Designing a minibinder against Spore coat protein U

The target was Spore coat protein U from Phyllobacterium.

Target sequence: MTLRFSTRIACAAIVAASFGLTGPAFAAAKTGTLNVKLEIVSGCSVFTSSAVGTLNFGTWTTLSDTIEQSTTLNVSCSAADQTFNVLLDGGQNGTIADRNLALASDKTKKIKYNLYTDGGYGTVWGETVGTDTVEKKSTTPGTNVPFTIFGRVPLQTPIPAAGIYTDTVTVTVKLN

Starting minibinder: SVLDNIVSAEFMADGDDIRAKLINKKGEIFFFRFKDFKERDAFLAELQRRSPGVSVEFKFPLNPNQ

Every structure and effect on binding described here was computed rather than measured.

With p.Glu28Met, p.Phe30Leu and p.Lys59Gln, the binder was predicted to bind less avidly than the starting design, the first incumbent. Only Lys59, on the binder's fourth strand, had engaged the target, lying against its Thr170 and Thr172 and hydrogen-bonding to the latter. Shorter, neutral glutamine may have served less well, but the variant could not be placed reliably.

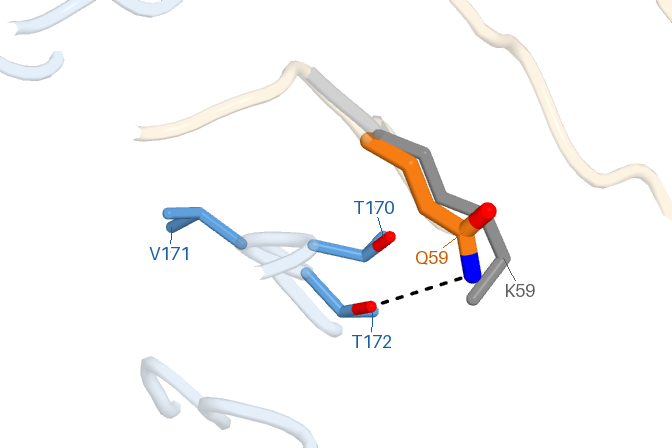
Mutation p.Lys59Gln near target Thr170 and Thr172, with the old side chain gray, the new one orange and target residues blue. In every panel, a dashed line is a polar contact in that particular model; a bond that most other predictions lack is treated as absent in the text.

Predicted binding after p.Phe30Ile, p.Lys59Ile and p.Gln66Gly deteriorated sharply, again with no dependable pose. Isoleucine could not offer lysine's side-chain hydrogen bond, and glycine removed the terminal side chain that had rested on target Thr166. Either loss might have mattered.

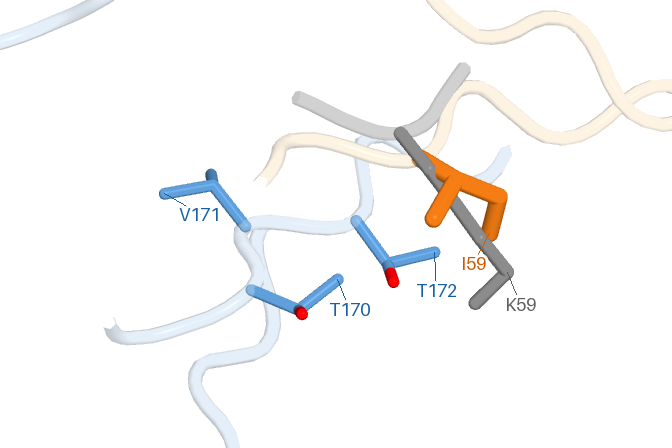
Mutation p.Lys59Ile, overlaid on the earlier pose, beside target Thr170 to Thr172.

Against the incumbent, p.Arg33Glu, p.Glu57Asp and p.Asn65Met lost on modelled binding. Asp57 gained a salt bridge to target Lys174, and position 33 stayed clear of the interface. In the binder's tail, Asn65 had hydrogen-bonded to the backbone of target Phe57 and Tyr165. Methionine made a main-chain bond to that phenylalanine but lost the tyrosine link, suggesting that the amide had been useful.

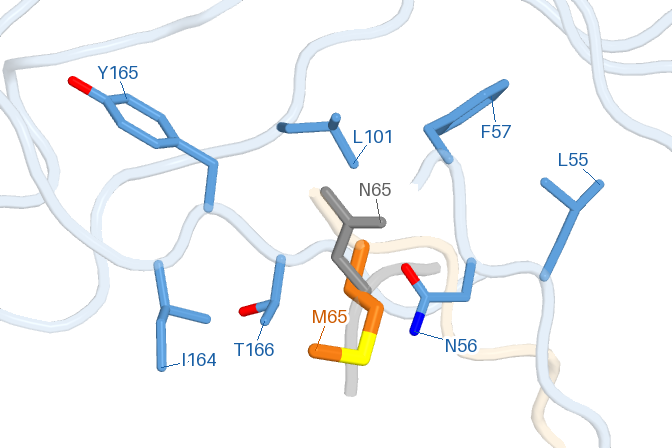
Mutation p.Asn65Met among target Leu55, Phe57, Tyr165 and Thr166.

For p.Glu28Gln, p.Arg40Leu and p.Val56Ala, the computed advantage went to the incumbent by a wide margin. Binder Val56 had paired with the backbone of target Leu175 and packed against it, while helical Arg40 only grazed the target. Alanine offers less greasy surface and favors strands less, a plausible cost, though no reliable complex emerged to show it.

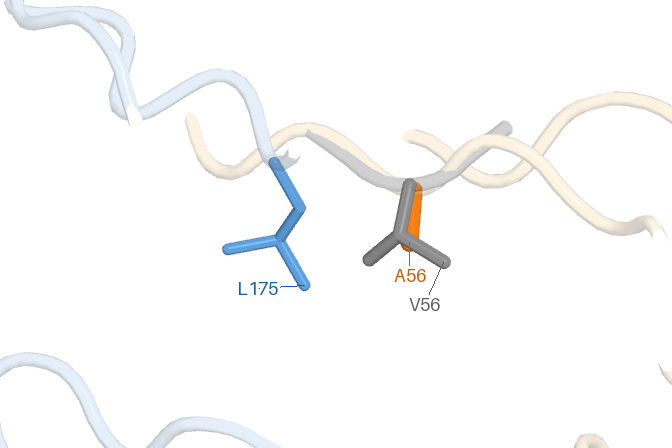
Mutation p.Val56Ala, overlaid on the earlier pose, beside target Leu175.

The variant with p.Gly15Ser, p.Phe60Ile and p.Asn65Asp was predicted to bind far less strongly. Its placement was uncertain, but two well-connected side chains had changed. The ring of binder Phe60 had nestled against target Val46, Leu73 and Val171, which smaller isoleucine might not reach, and aspartate, unlike Asn65, could not donate hydrogen bonds to backbone carbonyls.

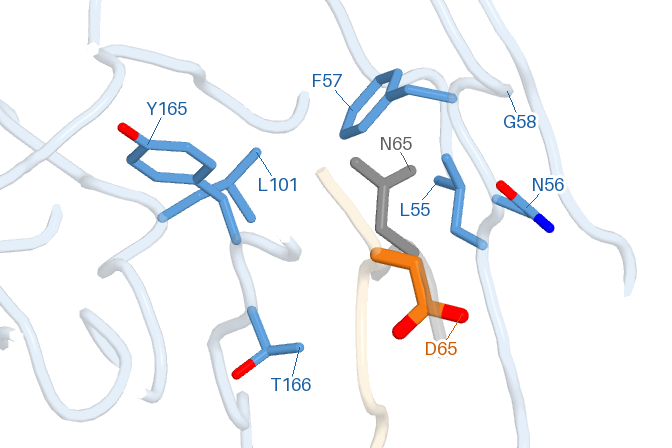
Mutation p.Asn65Asp near target Leu55, Phe57 and Tyr165.

With p.Gly15Val, p.Phe31Tyr and p.Glu57Ile, the binder was expected to hold much less avidly, and no trustworthy pose was found. Binder Glu57 had lain against target Thr172 and Lys174, polar neighbors perhaps ill suited to isoleucine. Valine might also have strained the loop at Gly15, while Phe31 had made no lasting contact.

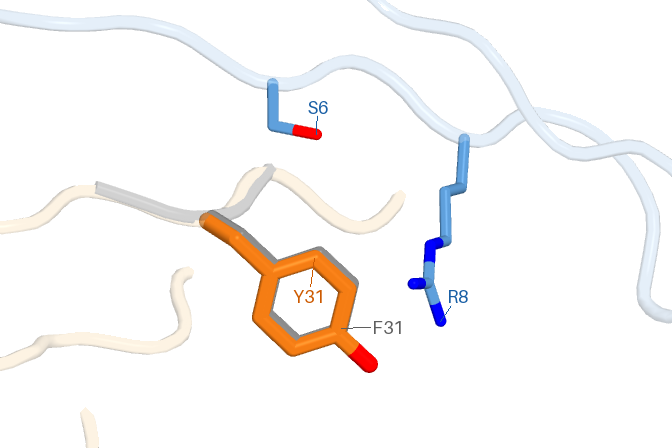
Mutation p.Phe31Tyr, overlaid on the earlier pose, with target Ser6 and Arg8.

Modelled binding after p.Ala13Leu, p.Ile29Ala and p.Lys59Arg deteriorated. Arginine preserved the charge facing target Thr170 and Thr172, while leucine added bulk where Ala13 had skimmed target Ala51. Without a convincing pose the cause stayed open, though all three replacements of Lys59 had now appeared in losing variants.

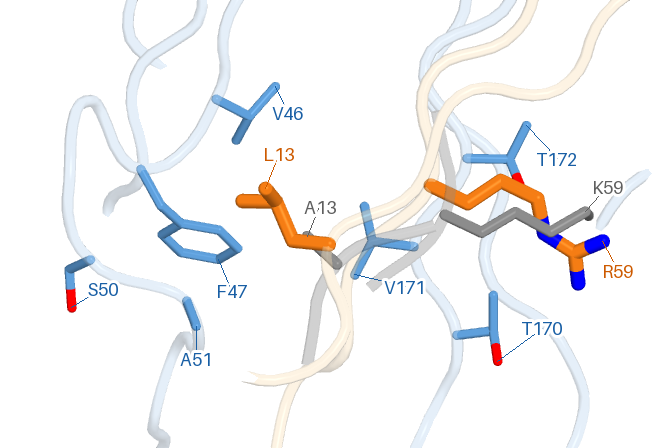
Mutations p.Lys59Arg and p.Ala13Leu with target Ala51, Thr170 and Thr172.

Against the incumbent, p.Asp14Glu, p.Arg33Ile and p.Leu44Ile were expected to lose on binding. Binder position 14 gave up a faint touch on target Ala51 and Val52, and helical Ile44 brushed the target's Ser42 and Gly43 loop much as leucine had. These small differences did not explain the result.

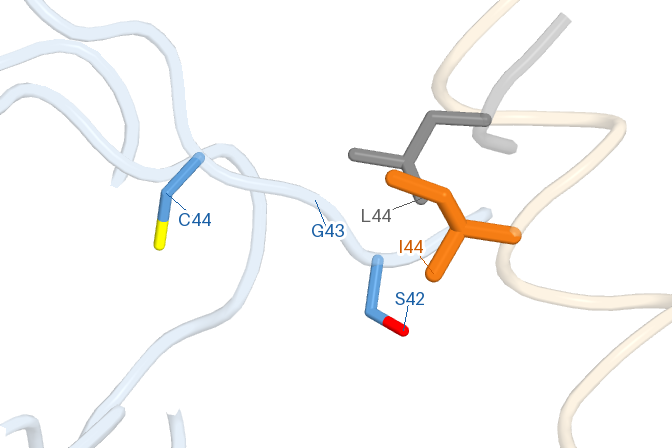
Mutation p.Leu44Ile beside target Ser42, Gly43 and Cys44.

For p.Asp14Asn, p.Lys21Arg and p.Pro64Leu, the computed advantage went to the variant by a wide margin. Pro64, ending the binder's fourth strand, had packed against target Tyr113 and Asp167. Leucine kept both and reached target Leu55, Leu101 and Val169, while binder Asn63 gained a main-chain bond to that Leu55. Contacts at positions 14 and 21 were unchanged, so filling this hydrophobic pocket seemed the likeliest reason, though it was never tested alone. All three mutations passed into the new incumbent.

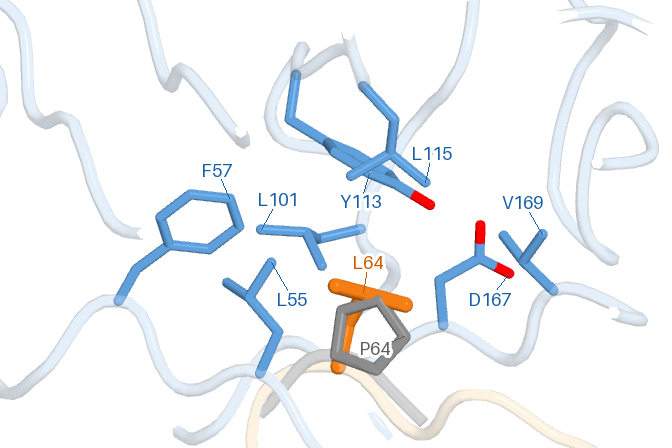
Mutation p.Pro64Leu among target Leu55, Leu101, Tyr113 and Val169.

The variant with p.Ala13Ser, p.Ile23Thr and p.Phe31Tyr was predicted to bind more strongly, and became the incumbent with all three retained. Ser13 grazed target Ala51 as alanine had, and the other two sheet positions made no persistent contact, so the interface offered no explanation. Tyr31, previously part of a heavy loss, was evidently tolerable in this company.

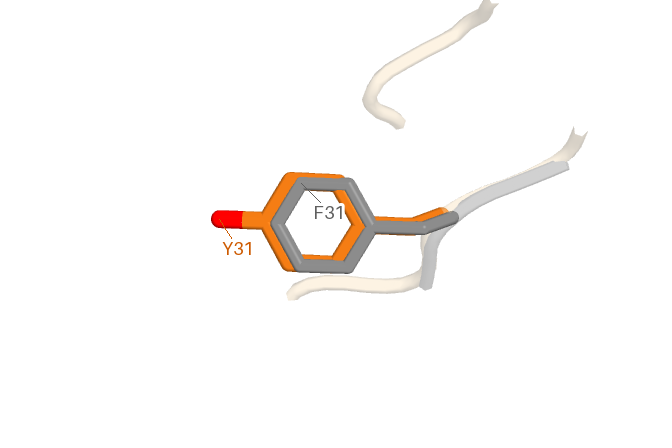
Mutation p.Phe31Tyr, with no target residue near enough to draw.

With p.Gln48Leu, p.Arg49Met and p.Phe60Tyr, the binder was predicted to bind less avidly. Its helix lost the hydrogen bond from Gln48 to target Ser42 and the contact of Arg49 with target Glu39. Tyr60 hydrogen-bonded to the backbone of target Cys44 but no longer packed on target Ala51, Leu73 or Val171. The hydroxyl may have drawn the ring out of its nonpolar seat.

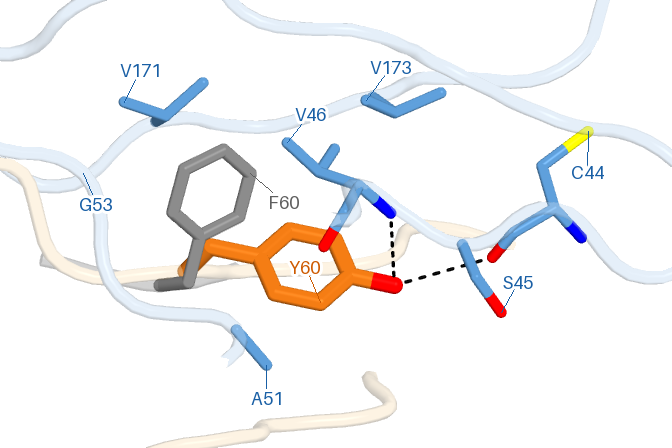
Mutation p.Phe60Tyr with target Cys44, Val46, Ala51 and Val171.

Computed binding after p.Gly15Ala, p.Asp41Pro and p.Glu57Lys deteriorated greatly, and the binder docked differently. Proline replaced the hydrogen bond from Asp41 to target Ser45 with packing there and on target Ser76 to Ser78. Lys57 left target Thr172 and Lys174 for Thr170. Charge repulsion or a proline-distorted helix could have driven the move.

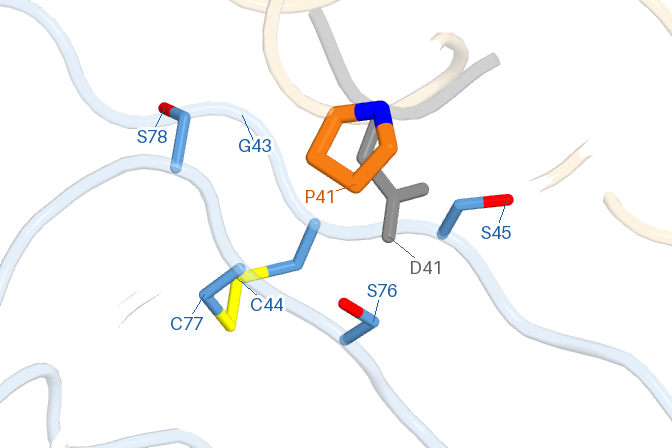
Mutation p.Asp41Pro near target Ser45 and Ser76 to Ser78, with the old binder overlaid on the new pose.

Against the incumbent, p.Phe37Met, p.Glu57Asp and p.Leu62Val lost heavily on predicted binding. Asp57 again formed its salt bridge to target Lys174, but helical Met37 only skimmed target Ala51, where phenylalanine had packed. Val62 kept its strand pairing yet touched target Val171 instead of Ile149, suggesting that leucine's extra reach had mattered.

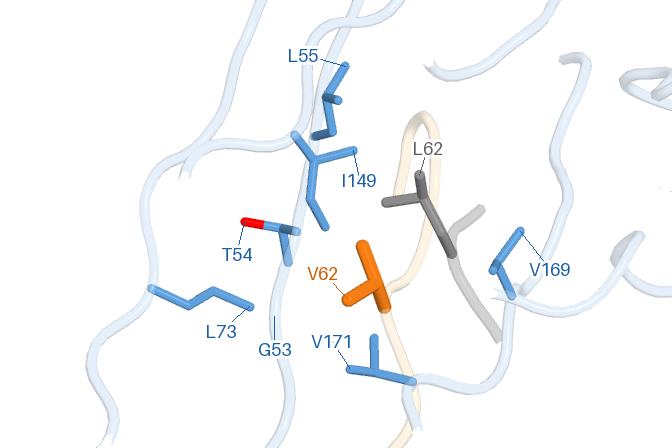
Mutation p.Leu62Val among target Gly53, Thr54, Ile149 and Val171.

For p.Phe37Leu, p.Asp41Val and p.Phe58Tyr, the predicted advantage went to the incumbent. The pose shifted, Leu37 moved from target Ala51 to Thr48, and Val41 lost the bond to target Ser45. Tyr58 hydrogen-bonded to the backbone of target Cys44 while giving up packing on it and on target Val173. As at position 60, a polar bond seemed a poor trade for burial.

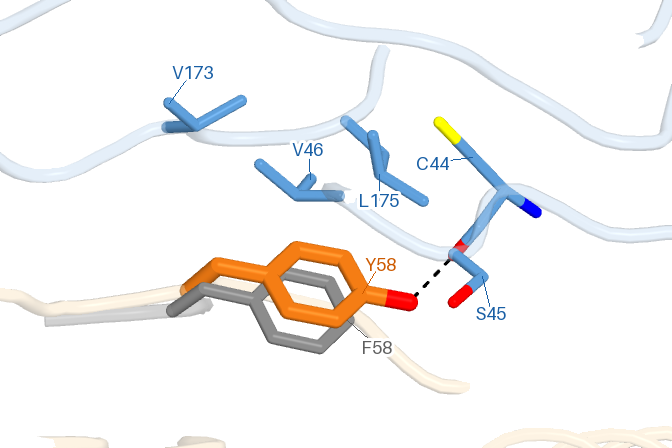
Mutation p.Phe58Tyr with target Cys44, Ser45, Val173 and Leu175.

The variant with p.Asn14Asp, p.Arg40Gln and p.Leu64Ile was expected to bind less strongly. Position 14 kept its faint contact and position 40 lost its own. Ile64 picked up target Phe57 and Leu115 but let go of Leu55 and Val169, and neighboring binder Asn65 rearranged, losing its bond to target Tyr165. The pocket may therefore have been sensitive to shape as well as hydrophobicity.

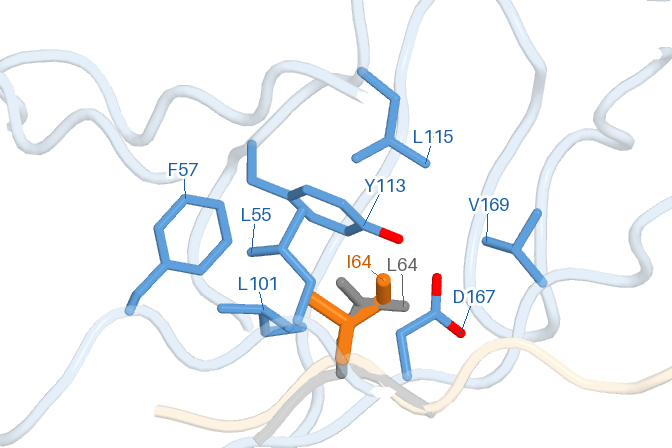
Mutation p.Leu64Ile among target Leu55, Phe57, Leu115 and Val169.

The best design thus carried p.Ala13Ser, p.Asp14Asn, p.Lys21Arg, p.Ile23Thr, p.Phe31Tyr and p.Pro64Leu. Its interface was modelled with confidence, and its predicted binding far exceeded that of the start.

Final minibinder: SVLDNIVSAEFMSNGDDIRARLTNKKGEIFYFRFKDFKERDAFLAELQRRSPGVSVEFKFPLNLNQ

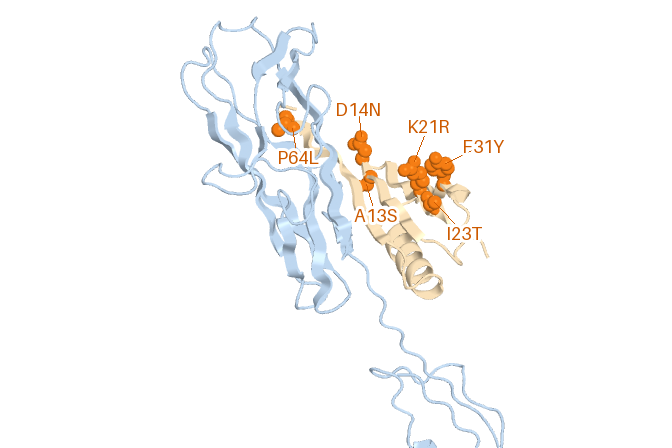
The final complex, with the target pale blue, the binder pale orange and side chains that differ from the start as orange spheres.

Mutations always came in threes, so the preferences at single positions remain inferences. The predictions favored a binder strand, residues 56 to 64, that paired with the target's Asp167 to Leu175 strand on one side and its Gly53 to Leu55 strand on the other. The binder's alternating hydrophobic residues carried the packing: Val56, Phe58, Phe60, Leu62 and Leu64, the last filling the pocket around target Leu55, Leu101, Tyr113 and Val169. Long, charged Glu57 and Lys59 suited the target's threonines and Lys174, and the amide of Asn65 suited its exposed backbone. The binder's helix added Phe37 against target Ala51, with polar Asp41, Gln48 and Arg49 facing target Ser45, Ser42 and Glu39.

The predictions argued against shrinking the hydrophobic anchors, swapping their leucines for beta-branched residues, adding hydroxyls to Phe58 or Phe60, or replacing the polar partners with greasy ones. A new salt bridge or hydrogen bond did not rescue any variant that gave up this packing.